# Side-chain swaps in a minibinder against PCu(A)C

The target is the copper chaperone PCu(A)C from Methylobacteriaceae.

Target sequence: MTTNLFRAFAATGALALVAGPALSHDEGATAGRIHIEGIAATPARSGETSRVTFTIENDGPDRAVLVGLLLPTGEPSQVRGFLGGGHSAAMAGVRIGAGDVYGLGDRTAWIDIGPLRNELPNGATVPAVIRFDSFNVPITLHVGGMPAAGASAARASR

Starting binder: MEELEEKVYKMVFEIFNKHDYVGHVGKVEIKDGKAIVEIEMDGEKIRSKRRKLPDRRFTSYGDDPRKNLEEFKRELERKIVEQLERR

Backbone model:
Amino acid sequence: MTTNLFRAFAATGALALVAGPALSHDEGATAGRIHIEGIAATPARSGETSRVTFTIENDGPDRAVLVGLLLPTGEPSQVRGFLGGGHSAAMAGVRIGAGDVYGLGDRTAWIDIGPLRNELPNGATVPAVIRFDSFNVPITLHVGGMPAAGASAARASR
Amino acid sequence: MEELEEKVYKMVFEIFNKHDYVGHVGKVEIKDGKAIVEIEMDGEKIRSKRRKLPDRRFTSYGDDPRKNLEEFKRELERKIVEQLERR
């Protein structure tokens, strides 16, 4: 699976896949109607849990149900919902209606992933798959939030 | 009391999921056989290009859920749906 196939992450030119994966390539036909941006994971050590957030824009005609996230190492994931009053609970999934934009975050919902087999250090990038109930979207996690200018440098650093 | 409040928070969450509403509980107070549930819609973080989502805050007053949990949930759901679909 290439970035072109799932989110058109044929955002190969810098972030072309992210910017317009659904525009001219076949892999964007269905997945290109789901736009995911601001993908971030909190830094965490082995054995800890990382919180993953992003914004989903559903430009498709059907509801999408976000159910989890997969790392190559296979750690369990759990979608959690903010209940208010400082409470949260496990969810079966986040429902994003046709034409809706849903921002994952501390006051809506997020994905807990862990306990981690390998640390996620600040600044790292890690391949992952966002799971929906009927399709998947390959993505790159950016640990610590927005990548710095020259995000490619994070791939070489330690 | 925390366990009971958590159940109410989950009820609202389940009701919202069932109806494709988005929101959360702002406050739960259960005292003297009564329950007060304050509900907030989260329109800032969830938007729609195709429909208007309500951005409201409202309060449900009811009996203590421990007396009849299923009836409490049914009444709460009715009130939430009525409030959200009211013009």
């Amino acid at each position: 699976m290439t970035t072109n196939l799932f989110r058109a992450f044929a955002a190969t030119g810098a972030l072309a896949l992210v910017a317009g994966p659904a525009l001219s390539h076949d892999e964007g036909a269905t997945a290109g109607r789901i736009h995911i941006e601001g993908i971030a994971a909190t830094p965490a050590r082995s054995g800890e849990t990382s919180r993953v957030t992003f914004t989903i824009e559903n430009d498709g005609p059907d509801r999408a149900v976000l159910v989890g996230l997969l790392l190559p190492t296979g750690e369990p994931s759990q979608v959690r919902g903010f209940l208010g009053g400082g409470h949260s609970a496990a969810m079966a999934g986040v429902r994003i209606g046709a034409g809706d934009v849903y921002g994952l975050g501390d006051r809506t919902a997020w994905i807990d992933i862990g306990p981690l087999r390998n640390e996620l250090p600040n600044g790292a990038t890690v391949p992952a798959v966002i799971r929906f109930d009927s399709f998947n979207v390959p993505i790159t996690l950016h640990v610590g939030g927005m990548p710095a200018a020259g995000a490619s440098a994070a791939r070489a650093s330690r | 009391m925390e366990e009971l409040e958590e159940k109410v928070y989950k009820m609202v969450f389940e009701i919202f999921n069932k109806h494709d509403y988005v929101g959360h509980v702002g406050k739960v107070e259960i005292k003297d056989g009564k329950a007060i549930v304050e509900i907030e819609m989260d329109g800032e973080k969830i938007r729609s290009k195709r429909r208007k989502l309500p951005d409201r805050r409202f309060t449900s007053y009811g009996d203590d859920p421990r007396k009849n949990l299923e009836e409490f949930k049914r009444e709460l759901e009715r009130k939430i749906v009525e409030q959200l679909e009211r013009r």

Every structure and binding outcome here is a computational prediction, not a measurement.

## R51->L

True or false: with R51->L, the binder is predicted to bind less well than the starting design, our first incumbent.

True. Binder loop residue R51 forms a salt bridge with target D100. Leucine cannot pair with that charge, which may explain why the model finds no reliable placement.

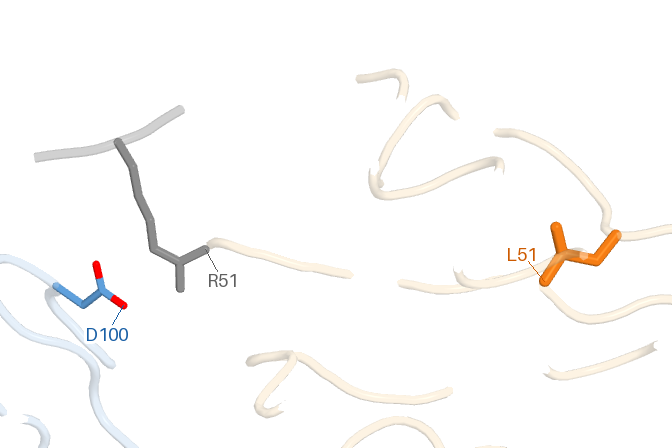
R51->L overlaid on the incumbent's pose, with the old side chain gray, the new one orange and target D100 blue. Here and below, any dashes link polar atoms that lie close in one sampled model; the description keeps to bonds found in a majority of the models.

## D20->V/K49->E/R51->V

Does the D20->V/K49->E/R51->V design lose predicted affinity?

Yes, affinity is lost. In the incumbent, D20 pairs with target R63 and R95, K49 with target E57 and D59, and R51 with target D100. Removing or reversing these charges plausibly spoils the match, and the docking becomes uncertain.

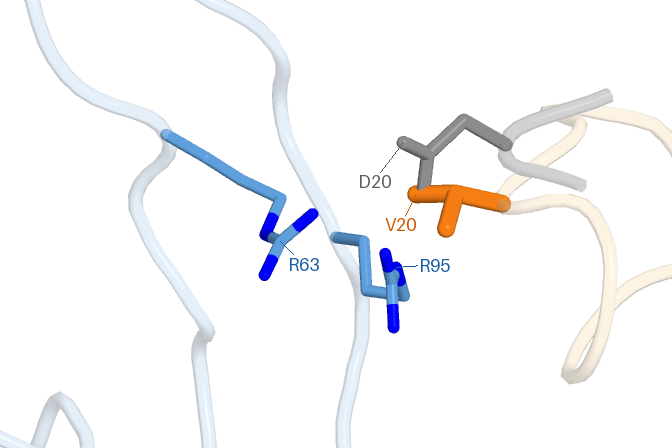
D20->V overlaid on the incumbent's pose, beside target R63 and R95.

## R50->M

Does R50->M make the modelled binder hold on more tightly?

Seemingly not; its grip loosens. Binder loop residue R50 hydrogen-bonds to the backbone of target D59 and G60. Methionine's side chain cannot donate such bonds, and no trustworthy pose emerges.

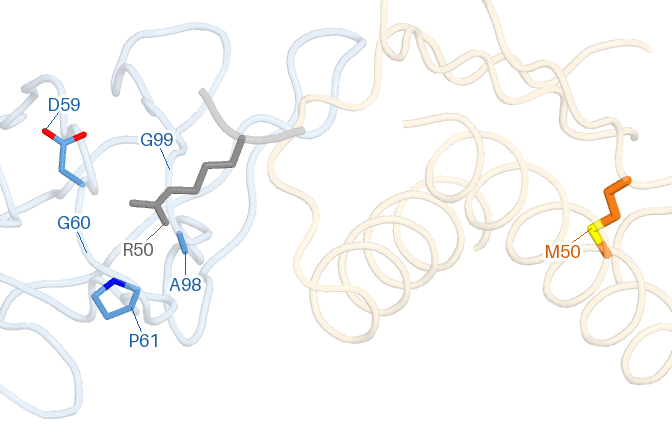
R50->M overlaid on the incumbent's pose, near target D59, G60, A98 and G99.

## N17->A/K45->D/R50->K

Suppose N17->A/K45->D/R50->K is introduced. What happens to predicted binding?

It probably weakens. Binder N17 and K45 use their backbones to bond to target R95 and G103, so losing arginine's reach at binder position 50 is one suspect. With no dependable pose, the cause stays open.

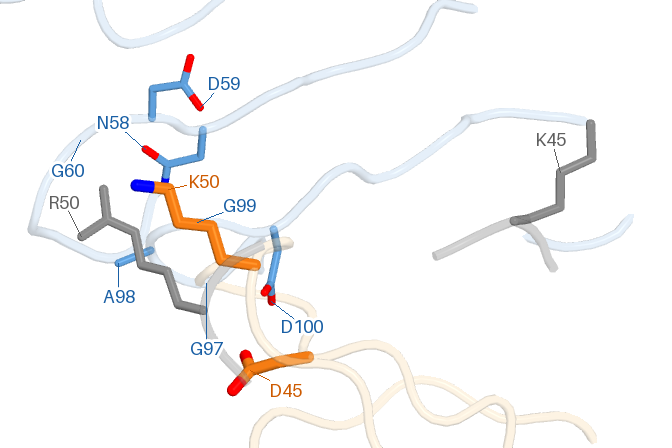
R50->K/K45->D overlaid on the incumbent's pose, with target D59, G60 and D100.

## H24->W/D42->Y/K45->Q

Does H24->W/D42->Y/K45->Q enhance computed affinity over the incumbent?

No, it is diminished. H24, on the binder's first strand, rests against target F82, while D42, on the second, has no stable partner. The larger rings may fit poorly, but the complex is too uncertain to tell.

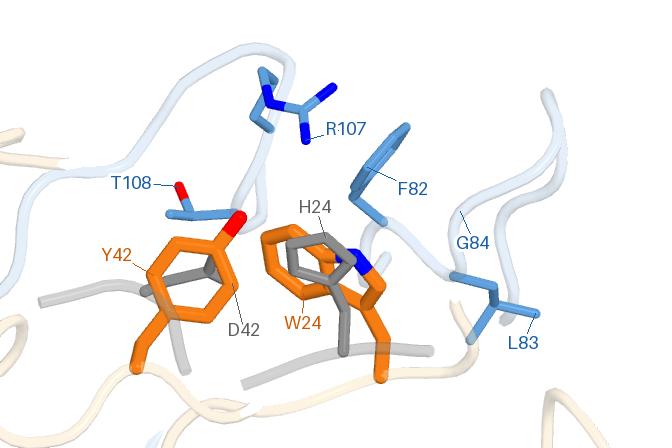
H24->W/D42->Y with target F82, L83, R107 and T108.

## F13->Y/H24->F/R47->Y

True or false: F13->Y/H24->F/R47->Y lowers predicted affinity.

True, it binds less well. F13, on the binder's first helix, nestles against target G81, L83 and M91, and binder R47 pairs backbones with target V101. A hydroxyl might be unwelcome in that greasy patch, but no swap is isolated and no convincing pose appears.

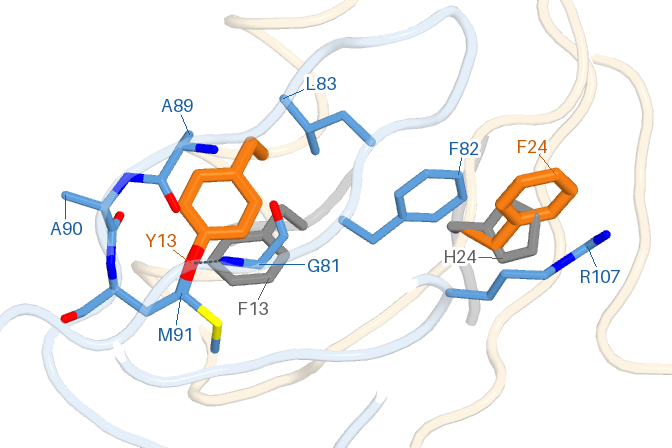
F13->Y/H24->F with target G81, F82, L83 and M91.

## K49->L

Does the K49->L design lose predicted affinity?

No, it gains a great deal and becomes the incumbent. Binder K49 gives up salt bridges to target E57 and D59 and a backbone bond to target G99, which leucine only grazes.

The binder shifts: its M1 meets target H87, and its N17 gains packing against target V94 and a bond to the backbone of target R95. Binder K45 and R50 lose bonds to the target backbone. The benefit may come from this reseating rather than from leucine's own contacts.

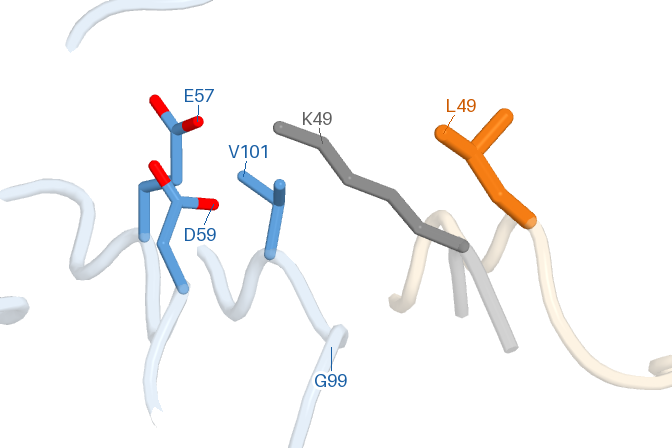
K49->L with target E57, D59, G99 and V101.

## F13->W/D20->E/K45->A

Does F13->W/D20->E/K45->A tighten the predicted hold?

Seemingly not; it loosens sharply. In the incumbent, F13 lies against the target's M91 patch, D20 pairs with target R95, and K45 leans on target R107 and T108. The new design cannot be placed reliably, so contacts offer no explanation.

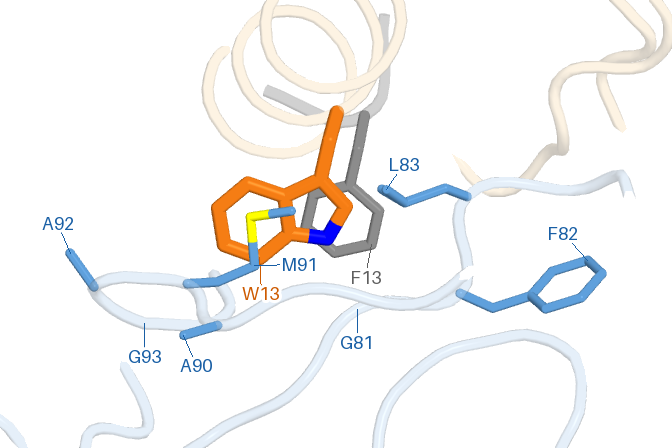
F13->W overlaid on the incumbent's pose, near target G81, L83 and M91.

## I46->Y

Suppose the binder receives I46->Y. What becomes of its binding?

It is expected to weaken greatly. I46, on the binder's third strand, sits against target D100 and Y102. Tyrosine may be hard to accommodate in this particular background, though there is no credible pose to confirm it.

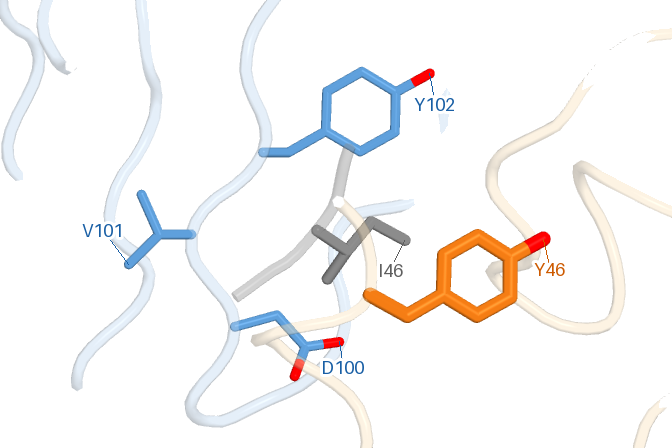
I46->Y overlaid on the incumbent's pose, beside target D100, V101 and Y102.

## F13->W/V28->F/K45->A

Does F13->W/V28->F/K45->A show enhanced predicted affinity?

Yes, enhanced, and all three swaps carry forward. Binder W13 keeps phenylalanine's contacts, reaches target V94 and hydrogen-bonds to the backbone of target T108, as suits a larger ring bearing an NH. Binder A45 pairs backbones with target G103, while F28 makes no lasting contact.

F13->W/K45->A fares much worse when accompanied by D20->E instead of V28->F, so the surrounding sequence seems to matter.

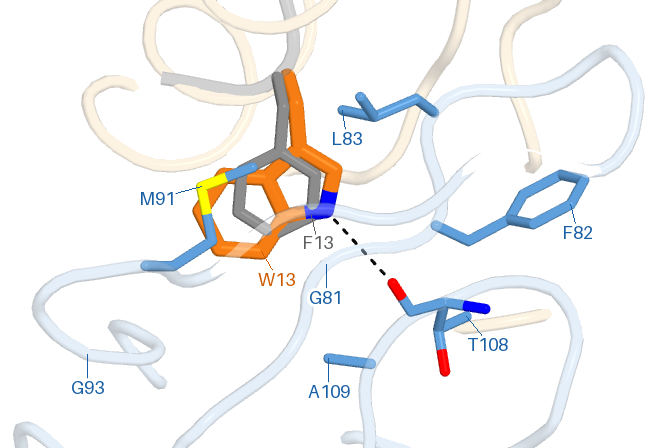
F13->W with target G81, L83, M91 and T108.

## N17->A/K18->R/D42->S

True or false: with N17->A/K18->R/D42->S, modelled binding falls short of the incumbent's.

True. Alanine lacks the amide through which binder N17 bonds to the backbone of target G93 and R95. Binder R18 only brushes that arginine, S42 has no steady partner, and W13 loses target V94 and T108. The helix seems less firmly anchored.

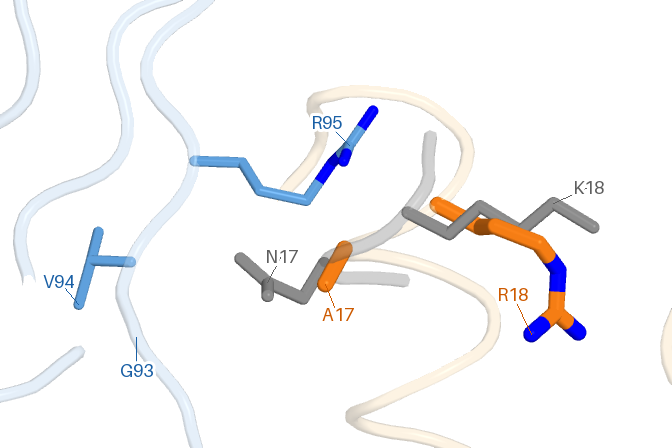
N17->A/K18->R with target G93, V94 and R95.

## D20->E/I46->Y/L49->K

Does D20->E/I46->Y/L49->K cost the binder predicted affinity?

No, it gains affinity and becomes the incumbent. Binder E20 bridges to target R63 as well as R95, despite lying near the like-charged target D100. Binder Y46 keeps isoleucine's packing and adds hydrogen bonds to target D100 and the G97 backbone. The restored K49 again engages target D59 and G99.

Each of these residues appears earlier in a poorer design, so their value apparently depends on their neighbours.

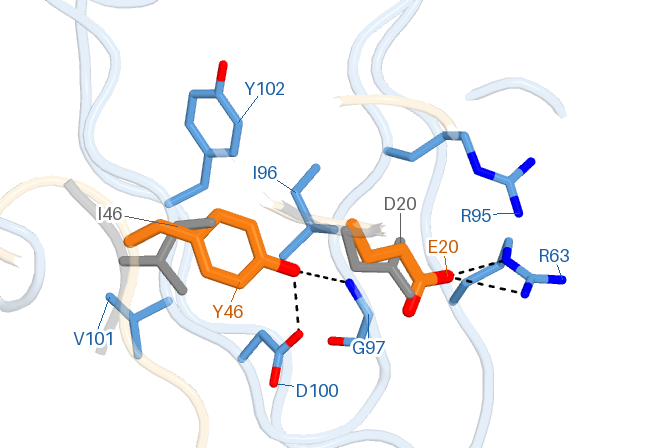
I46->Y/D20->E with target R63, R95, G97, D100 and Y102.

## E20->D

Does the E20->D design grip more tightly in the model?

Seemingly not; its grip stays similar, and the incumbent keeps E20. Aspartate preserves the salt bridges to target R63 and R95, suggesting that charge matters more than length in this background.

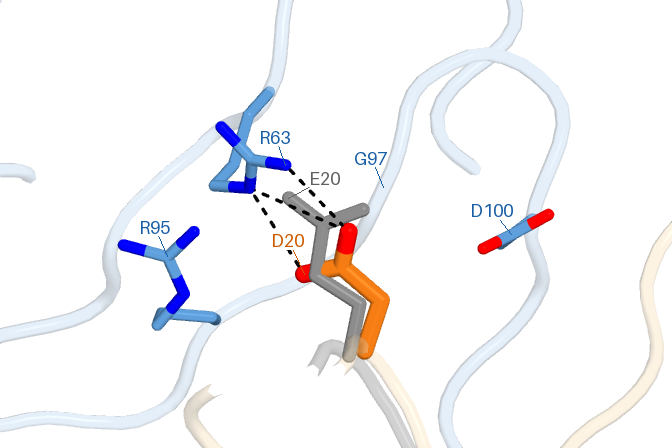
E20->D with target R63, R95, G97 and D100.

## E20->A/A45->L/Y46->F

Suppose E20->A/A45->L/Y46->F is introduced. How does predicted binding respond?

It weakens greatly. Binder A20 cannot form salt bridges, and F46 lacks the hydroxyl that bonds to target G97 and D100. The pose moves, and new packing, including binder L45 against target T108, apparently cannot replace the lost polar contacts.

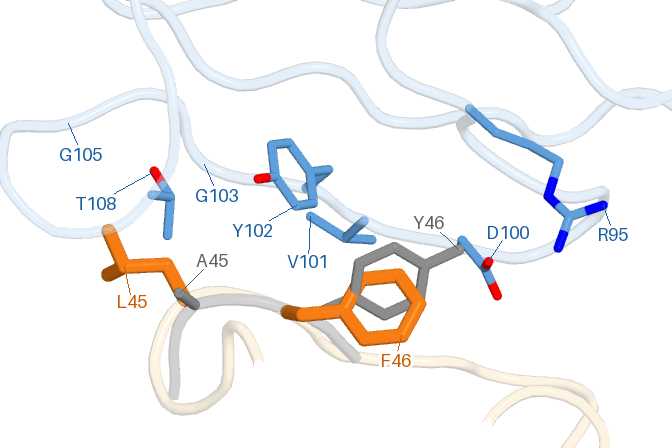
Y46->F/A45->L with target D100, Y102, G103 and T108.

## W13->H/E14->Y/Y46->H

Does W13->H/E14->Y/Y46->H raise computed affinity above the incumbent's?

No, it is greatly diminished. Binder H13 still touches target G81 and M91 but misses V94 and T108. Binder H46 keeps a bond to target D100 but loses G97 and Y102, and binder position 14 loses its faint contact with target M91. The smaller histidine rings may be unable to span their sites.

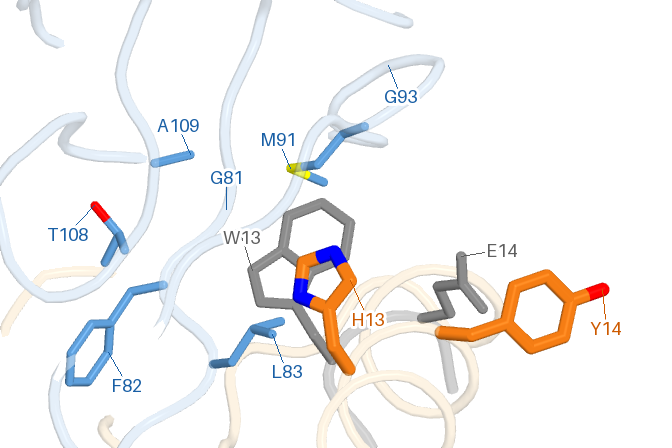
W13->H/E14->Y with target G81, L83, M91 and T108.

## V22->A/R47->K/R51->A

True or false: V22->A/R47->K/R51->A is predicted to bind less well than the incumbent.

True. Trimming binder V22 leaves only slight contact with target Y102 and T108, and binder A51 forfeits the salt bridge to target D100. Binder K47 retains the backbone bond to target V101, so the alanines are the likelier causes.

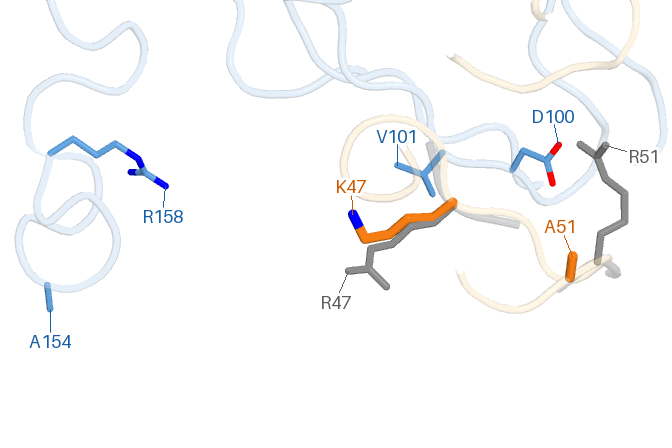
R47->K/R51->A with target D100, V101, A154 and R158.

## What the target wants

The best design carries F13->W/D20->E/V28->F/K45->A/I46->Y. It is predicted to bind far better than the start, with a confidently modelled interface.

Final binder: MEELEEKVYKMVWEIFNKHEYVGHVGKFEIKDGKAIVEIEMDGEAYRSKRRKLPDRRFTSYGDDPRKNLEEFKRELERKIVEQLERR

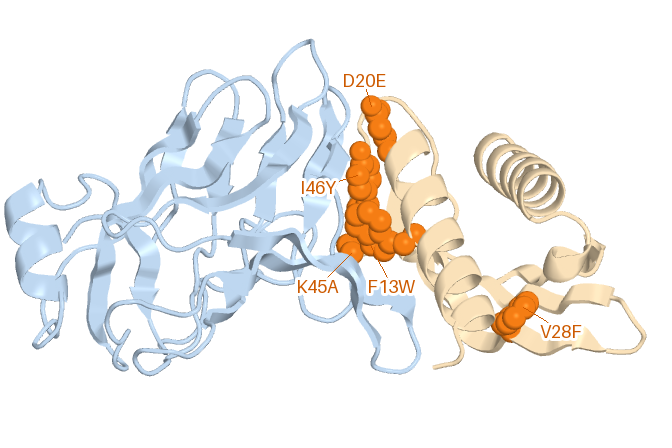
The final complex, with the target pale blue, the binder pale orange and side chains that differ from the start as orange spheres.

On the binder's first helix, the predictions favor tryptophan at 13, covering target M91 and V94 while bonding to the T108 backbone, and asparagine at 17, bonding to the backbone of target G93 and R95. They also favor an acid at binder position 20, facing target R63 and R95, and valine at 22, against target Y102 and T108.

Binder residues 45, 47 and 49 pair backbones with target G103, V101 and G99. Along this stretch, the favored combination has alanine at 45, tyrosine at 46 and arginines at 50 and 51, the last three all engaging target D100. The merits of binder Y46, and of lysine or leucine at 49, depend on the surrounding sequence.

The predictions argue against neutralizing binder positions 20, 50 or 51, shrinking the rings at 13 and 46, or trimming 17 and 22 to alanine. Much of that evidence comes from combined swaps, so it supports combinations more firmly than single residues.